User: What is the target, and where is its binding site?

Model: It is a phage tail assembly chaperone from an unclassified Psychrobacillus, possibly just one domain of it. The site spans helices, strands and loops, mixing charged and hydrophobic side chains.

User: Here is the target sequence: MNLLKKLLSTDLNVTKQVYIKRLDAVLTVKGITSSEFEEIQERATYYQGKGNKKTKKFEALQASHMTIAKCLIEPNLNNKEVLDAKSVEEGWQAVSKLFLPGEQELLETAIGECSGFVDGEVNTEEGVEEIKN

And here is the starting minibinder: MSIEERINELLEEAGEIGSEAGNVSSPEEFDELRRKKRRIKEEVAALVAQVPSDDEDLLIYIRWKVFLINYLLRGLN

Co-folded model of the target and the binder:
């Protein structure tokens, strides 16, 4: 199969299952799209500082929680049952109430893999050595 | 400070610089932001060099964060 035919036949839809030992449960995540992250970037950026020099601050922890909530397919944190049980308006606000910091890192790592940072050659230092040169 | 904590601080800086890039119009202002981008990329490279080669999960996490940093800085090529 030539390269073009391989590209046309290869699916971009990537999901990954994540096992969380504390819960004895398997969760499913997807990768993030550019438009999804652009919205998260906008919502996680706040006006901060004084004077004319420093105007905006990007809150990385909030962006992480928003990414997790956006990319979790199962469970869907924007479910009414979740929002009511945790007394939050949006699923991202429930992330710190449902997952330990290490579990949040596990989920974000899996999302990164689904977004193109898998163990393939393009995502390893060995696979991209020619790019370094 | 841990590699994870530092990479997330650099991510915050990248978000600030990326937002500023949308608001500047003069070549001098762009050049200043490009210098900040270079500093961030140099610090990122130093952090990546500290990641143990056998810590696969940390390597994936850091590469993901590096991608996000580069994405936030995309307007300053």
């Amino acid at each position: 199969m030539n390269l073009l035919k391989k590209l046309l036949s290869t699916d971009l839809n990537v999901t990954k299952q994540v096992y969380i030992k504390r819960l004895d449960a398997v969760l499913t995540v997807k990768g993030i799209t550019s438009s999804e992250f652009e919205e998260i970037q906008e919502r996680a950026t706040y006006y901060q500082g004084k004077g004319n020099k420093k105007t905006k601050k990007f809150e990385a922890l909030q962006a992480s929680h928003m990414t997790i909530a956006k990319c979790l397919i199962e469970p869907n944190l924007n479910n009414k049952e979740v929002l009511d049980a945790k007394s939050v308006e949006e699923g991202w606000q429930a992330v710190s109430k449902l997952f330990l910091p290490g579990e949040q890192e596990l989920l974000e790592t899996a999302i990164g893999e689904c977004s193109g940072f898998v163990d393939g050659e393009v995502n390893t230092e060995e696979g991209v050595e020619e790019i370094k040169n | 400070m841990s590699i994870e904590e530092r990479i997330n601080e650099l991510l915050e800086e990248a978000g600030e610089i990326g937002s500023e890039a949308g608001n500047v119009s003069s070549p001098e202002e762009f050049d200043e932001l490009r210098r900040k981008k270079r500093r961030i990329k140099e610090e990122v490279a130093a952090l990546v060099a500290q990641v143990p080669s056998d810590d696969e999960d940390l390597l994936i996490y850091i590469r993901w964060k590096v991608f996000l940093i580069n994405y936030l800085l995309r307007g300053l090529n």

How are replacements in the binder assessed?

Model: Each variant is compared with the reference, the best design so far. All structures, and all verdicts on whether binding rises, falls or holds, come from computation rather than measurement.

User: What does Glu4Ala/Tyr61Pro/Arg74Asp do?

Model: Predicted affinity is lower. In the reference, Glu4 lies near the like-charged target Glu105, Tyr61 rests against target Glu105 and Glu108, and Arg74 grazes target Glu38 and Gln41. The variant cannot be placed reliably, so explanations are tentative, but proline may disrupt the binder's third helix.

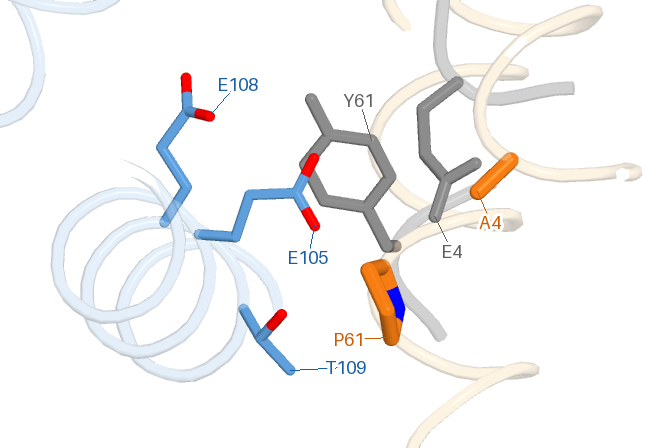
Tyr61Pro and Glu4Ala near target Glu105, Glu108 and Thr109, with old side chains gray, new ones orange and target residues blue. These views use one predicted model apiece and draw its polar contacts as dashes; a bond that most other predictions lack is treated as absent in the text.

User: And Asn23Gln/Trp64Tyr/Phe67Leu?

Model: This is expected to be a weaker binder, with an uncertain position. Asn23 only brushes target Lys56, but Trp64 contacts target Ile32, Thr67, Gly112 and Phe117 and hydrogen-bonds to Glu108. Phe67 also meets target Phe117, so shrinking both aromatics may loosen this patch.

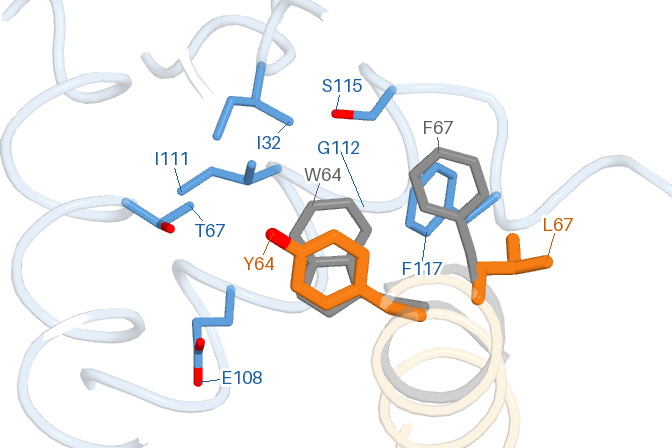
Trp64Tyr and Phe67Leu with target Ile32, Glu108, Gly112 and Phe117.

User: How does Ile60Asn/Lys65Asn/Tyr71Gln fare?

Model: It is computed to be unfavorable. Ile60 lies against target Thr109 and Glu113, Lys65 forms a salt bridge with target Glu108, and Tyr71 touches target Phe37. No dependable arrangement emerges; neutral amides would give up both hydrophobic surface and the charge pair.

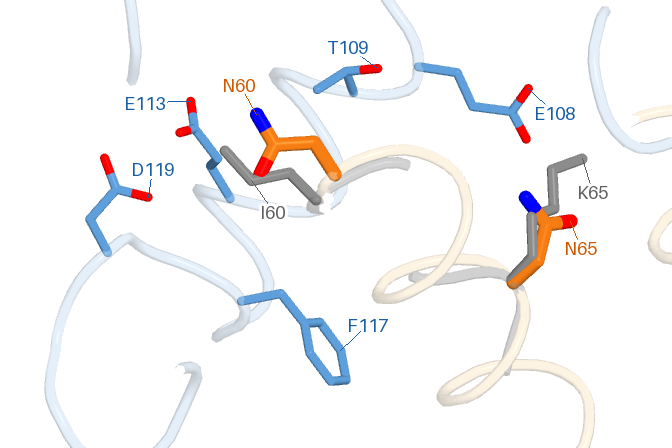
Ile60Asn and Lys65Asn, overlaid on the reference pose, near target Glu108, Thr109 and Glu113.

User: What about Glu4Leu/Leu11Gln/Glu12Asp?

Model: It is less likely to bind, by the model, and its placement is unclear. In the first helix, Leu11 contacts target Ala60, while Glu12 pairs with target Lys57 despite nearby Glu59. Polar glutamine and shorter aspartate may fit poorly, outweighing any relief from removing Glu4's charge.

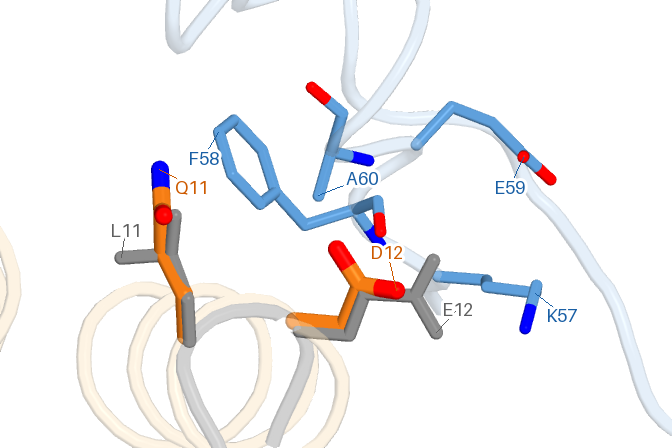
Glu12Asp and Leu11Gln, overlaid on the reference pose, beside target Lys57, Glu59 and Ala60.

User: What happens with Asn8Arg/Glu12Gln/Tyr61Glu?

Model: The combination is expected to reduce affinity. Asn8 scarcely reaches target Ala60, and neutralizing Glu12 removes its salt bridge. Glu61 would face target Glu105 and Glu108, inviting repulsion, but the modelled complex is too uncertain to assign blame.

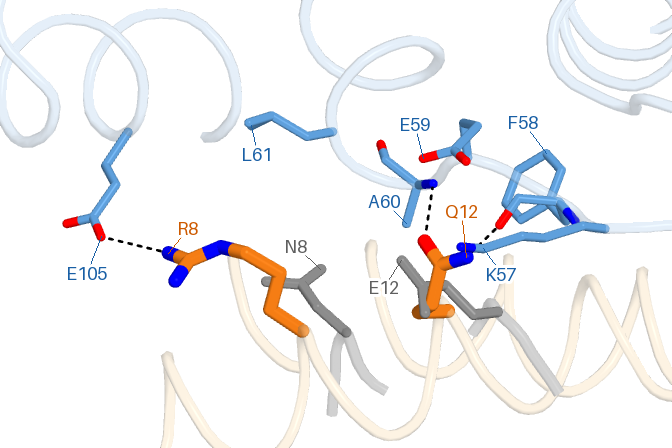
Glu12Gln and Asn8Arg near target Lys57, Glu59 and Ala60.

User: And Leu11Tyr alone?

Model: Predicted affinity is lower. A larger, hydroxyl-bearing ring replaces the leucine next to target Ala60. The variant has no trustworthy placement, and the contacts do not explain why.

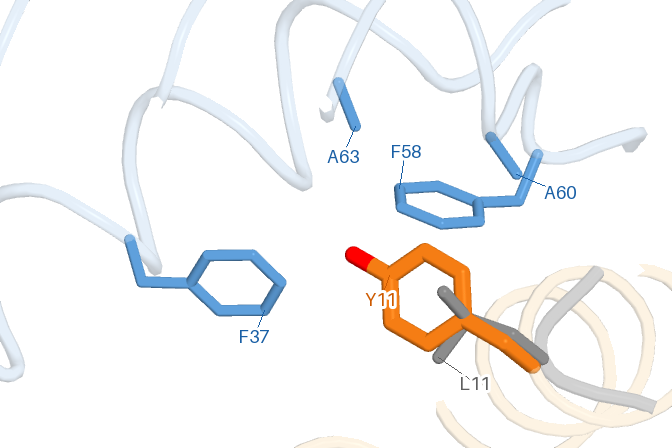
Leu11Tyr, overlaid on the reference pose, near target Phe37, Phe58 and Ala60.

User: What does Phe67Trp do?

Model: It is expected to enhance affinity, and becomes the reference. Tryptophan keeps the contact with target Phe117, and its broader ring may cover that residue better. Elsewhere, binder Arg63 gains a hydrogen bond to the target's Phe117 backbone and a contact with Asp119, while binder Lys41 bonds to the backbone of target Glu125.

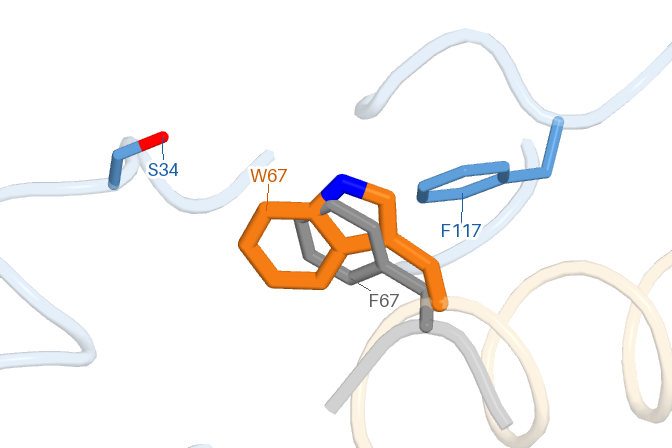
Phe67Trp beside target Ser34 and Phe117.

User: How about Val48Leu/Tyr61Arg/Tyr71Phe?

Model: This is expected to be a much weaker binder, with no reliable docking. Val48, in the second helix, touches target Val122 and Thr124, where leucine might crowd. Arg61 could in principle suit the target's glutamates, and Phe71 retains a ring for target Phe37, so the cause is unclear.

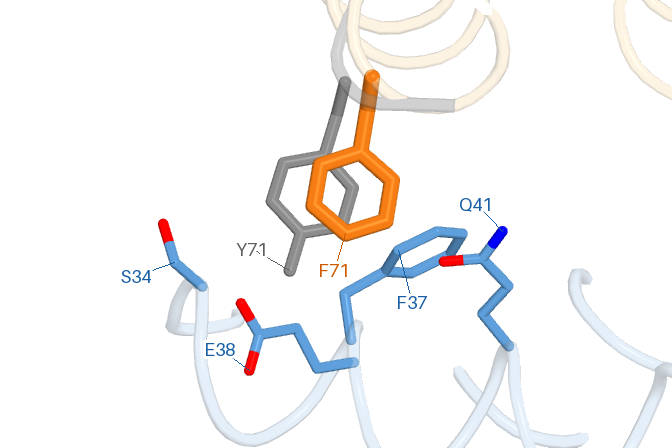
Tyr71Phe near target Ser34, Phe37, Glu38 and Gln41.

User: And Gly15Phe/Lys65Tyr/Asn70Leu?

Model: It is computed to be strongly unfavorable. Gly15 just skims target Phe58, possibly leaving little room for a ring. The other replacements remove Lys65's charge pairing with target Glu108 and Asn70's hydrogen bond to the backbone of target Asn123. The new geometry is unresolved.

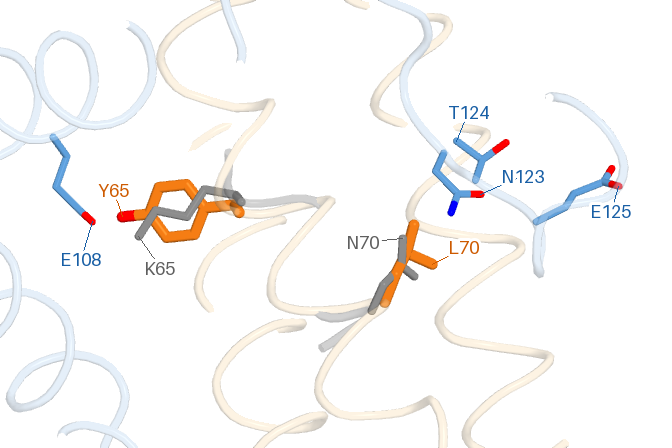
Lys65Tyr and Asn70Leu, overlaid on the reference pose, near target Glu108 and Asn123.

User: What does Ile60Ala change?

Model: Predicted affinity is lower. Isoleucine now nestles among target Thr109, Gly112, Glu113, Phe117 and Val118, whereas alanine reaches only Glu113. Binder Trp64 gains packing against target Glu108, but binder Glu4, Lys41 and Ala45 lose contacts. The hollow appears to need hydrophobic bulk.

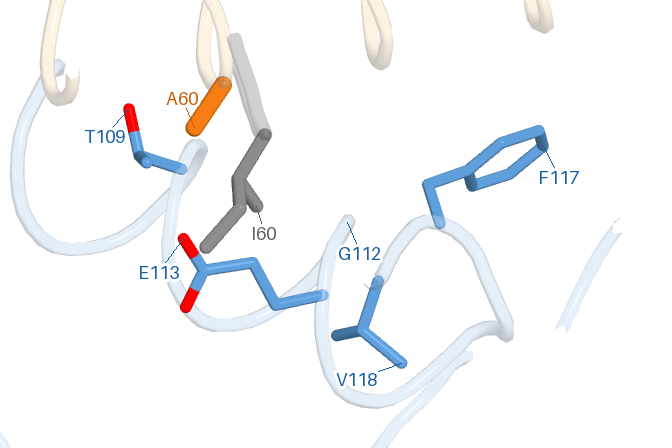
Ile60Ala among target Thr109, Gly112, Glu113, Phe117 and Val118.

User: And Gly15Arg?

Model: It is far less likely to bind, by the model. No convincing complex forms once a long, charged side chain replaces the glycine by target Phe58. Plausibly, the helix needs to approach closely here.

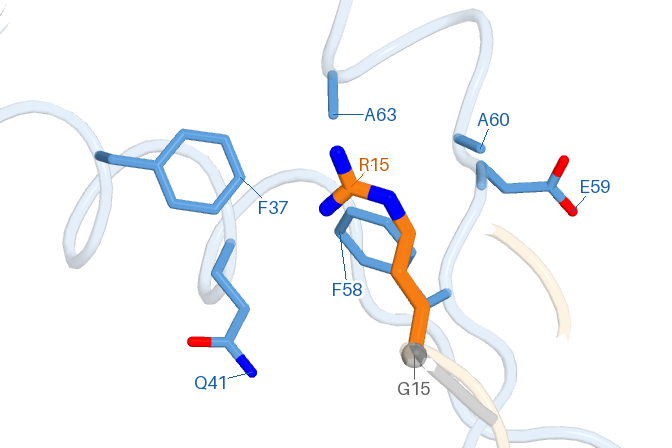
Gly15Arg, overlaid on the reference pose, near target Phe37, Phe58 and Ala60.

User: What about Leu72Phe?

Model: It is expected to reduce affinity sharply. Leu72 fits against target Gln41 and Phe58. The variant's position is doubtful, but a larger, rigid ring may not fit where branched leucine does.

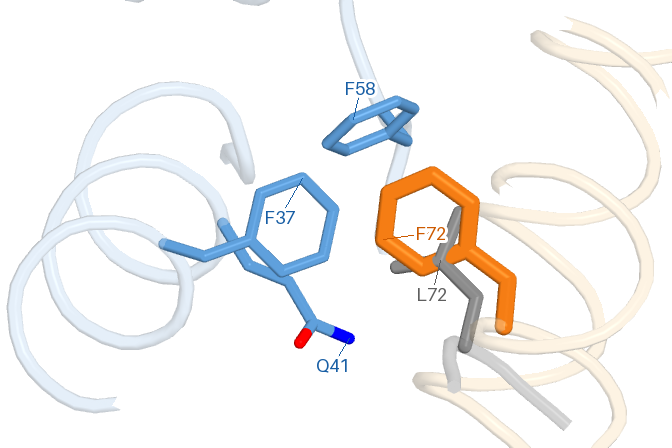
Leu72Phe with target Phe37, Gln41 and Phe58.

User: How does Val66Ile/Tyr71Asn/Leu72Trp compare?

Model: Predicted affinity is much lower, and the placement unreliable. Val66 touches target Val122, and Asn71 lacks the ring that meets target Phe37. Tryptophan at 72 may repeat phenylalanine's apparent crowding, though the effects cannot be separated.

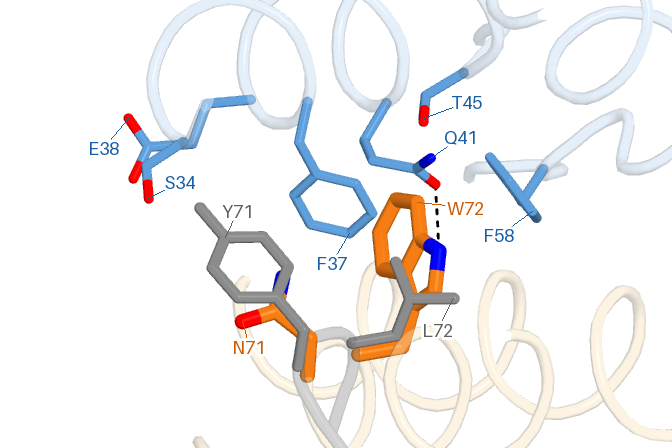
Leu72Trp and Tyr71Asn near target Phe37, Gln41 and Phe58.

User: And Lys37Glu/Tyr61Glu/Val66Leu?

Model: This is computed to be highly unfavorable. Binder Lys37 forms a salt bridge with target Glu126, which reversing its charge would turn into repulsion. Glu61 again faces acidic target residues, and leucine alters the shape next to target Val122. Without a credible pose, these remain inferences.

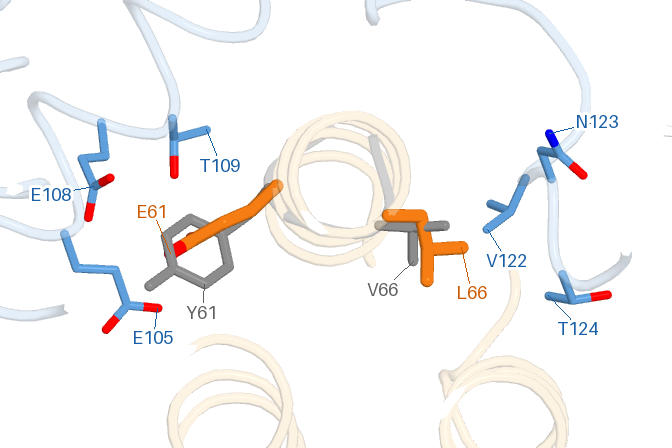
Tyr61Glu and Val66Leu, overlaid on the reference pose, near target Glu105, Glu108 and Val122.

User: What happens with Gly15Ala/Arg63Glu/Trp64Phe?

Model: A far weaker binder is expected, of uncertain orientation. Arg63 donates hydrogen bonds to the target backbone at Phe117, Val118 and Gly120. Glutamate cannot, and may repel target Asp119. Phe64 lacks tryptophan's bond to target Glu108, and Ala15 adds bulk near target Phe58.

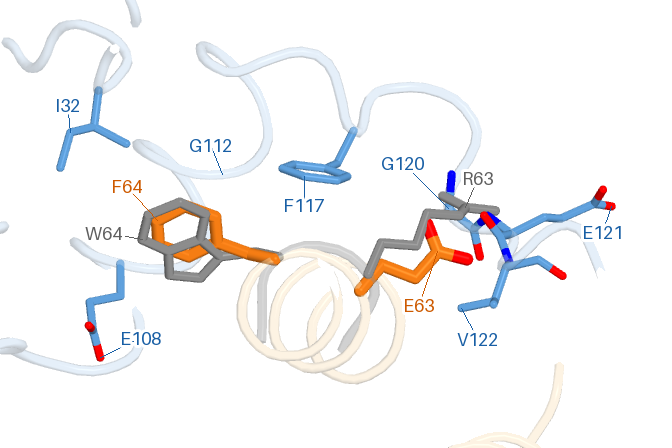
Trp64Phe and Arg63Glu near target Glu108, Phe117 and Gly120.

User: How about Glu12Asn/Tyr61Leu/Arg63Tyr?

Model: By the model, it is much less likely to bind. It gives up Glu12's pairing with target Lys57, Tyr61's ring beside target Glu105 and Glu108, and Arg63's grip on the target loop. Any could matter, and the new contacts cannot be established.

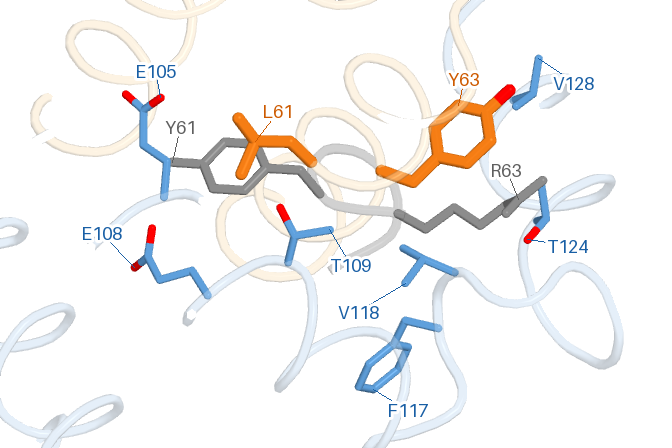
Arg63Tyr and Tyr61Leu near target Glu105, Glu108, Phe117 and Val118.

User: What does Glu4Arg/Leu11Tyr/Leu59Lys do?

Model: Predicted affinity is much higher, making this the reference. Arg4 removes the like-charge pairing with target Glu105 while keeping contact, and hydrogen-bonds to target Thr109. Where Leu11 now only grazes target Phe58, Tyr11 lies against target Ala60 and bonds to its backbone. Lys59 reaches target Ile131, whereas leucine has no stable partner.

Binder Ser19 and Asn23 also gain contacts along the target strand, while Glu12 and Glu16 lose theirs with target Lys57. No single replacement earns the credit. Since Leu11Tyr alone is predicted to weaken the starting design, its effect seems to depend on context.

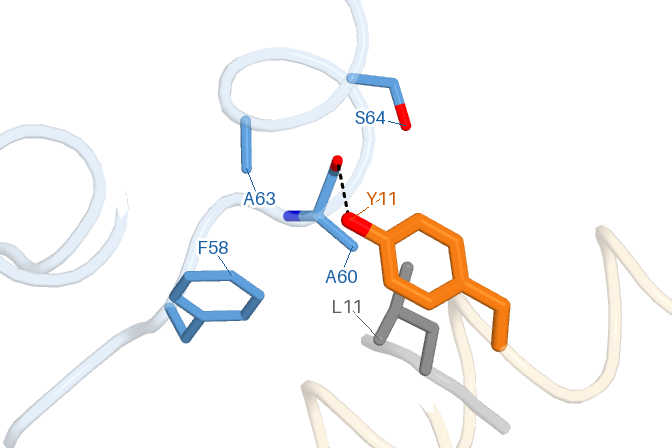
Leu11Tyr near target Phe58, Ala60, Ala63 and Ser64.

User: And Glu12Gln/Glu16Asn/Trp64Leu?

Model: It is computed to be favorable, and becomes the reference. Gln12 keeps the contact with target Ala60 and adds hydrogen bonds to the target backbone at Phe58 and Ala60. Asn16 bonds to that Phe58 backbone too, and rests against target Lys57, which Glu16 hardly reaches. Amides can both donate and accept hydrogen bonds, which may suit exposed backbone. Leu64 trades tryptophan's bond to target Glu108 for packing, still touching target Gly112 and Phe117.

The binder shifts: Arg4 exchanges its bond to target Thr109 for a salt bridge with Glu105, and Tyr11 loses its backbone bond but meets target Phe37 and Phe58. Individual contributions are unresolved, and Glu12Gln also appears in an earlier, unfavorable combination.

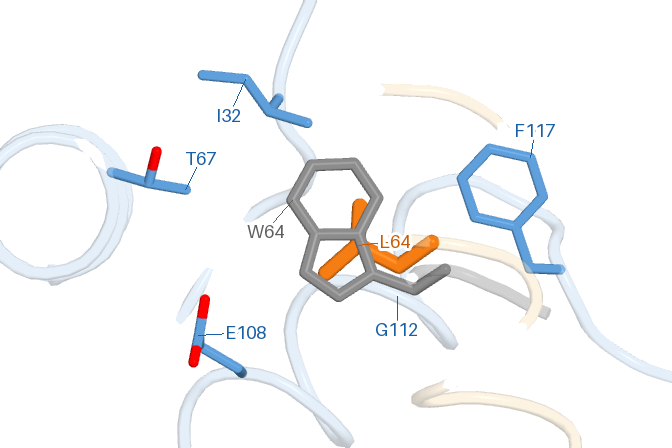
Trp64Leu with target Ile32, Glu108, Gly112 and Phe117.

User: Which design is best overall?

Model: This last reference, carrying Glu4Arg/Leu11Tyr/Glu12Gln/Glu16Asn/Leu59Lys/Trp64Leu/Phe67Trp. Its interface is confidently modelled, and its predicted affinity is far higher than the starting design's.

Its sequence is: MSIRERINELYQEAGNIGSEAGNVSSPEEFDELRRKKRRIKEEVAALVAQVPSDDEDLKIYIRLKVWLINYLLRGLN

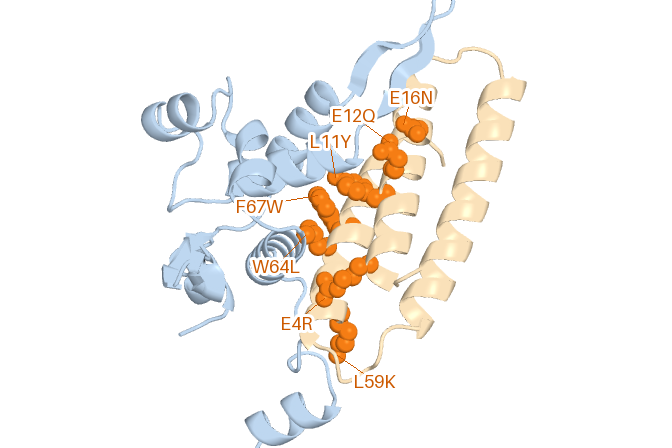
The final complex, with the target pale blue, the binder pale orange and side chains that differ from the start as orange spheres.

User: What does this target want from a binder?

Model: The predictions favor hydrophobic coverage of two patches. Around target Phe117, that means binder Ile60, Leu64 and Trp67, with single replacements supporting bulk at 60 and the larger ring at 67. Around target Phe37 and Phe58, it means binder Tyr11, Leu68, Tyr71 and Leu72.

They also favor positive charges facing the target's acids: binder Arg4 with Glu105, Lys65 with Glu108, and Lys59 and Arg63 with Asp119. Binder Tyr61 covers target Glu105 and Glu108, while polar residues at binder positions 12, 16, 20 and 23 hydrogen-bond to the target backbone between Lys54 and Ala60. Much of this support comes from combined replacements.

The predictions argue against arginine at binder position 15, phenylalanine at 72 and alanine at 60. More tentatively, they discourage other bulky residues at 15 and 72, acids at 61 or 63, and proline within the third helix.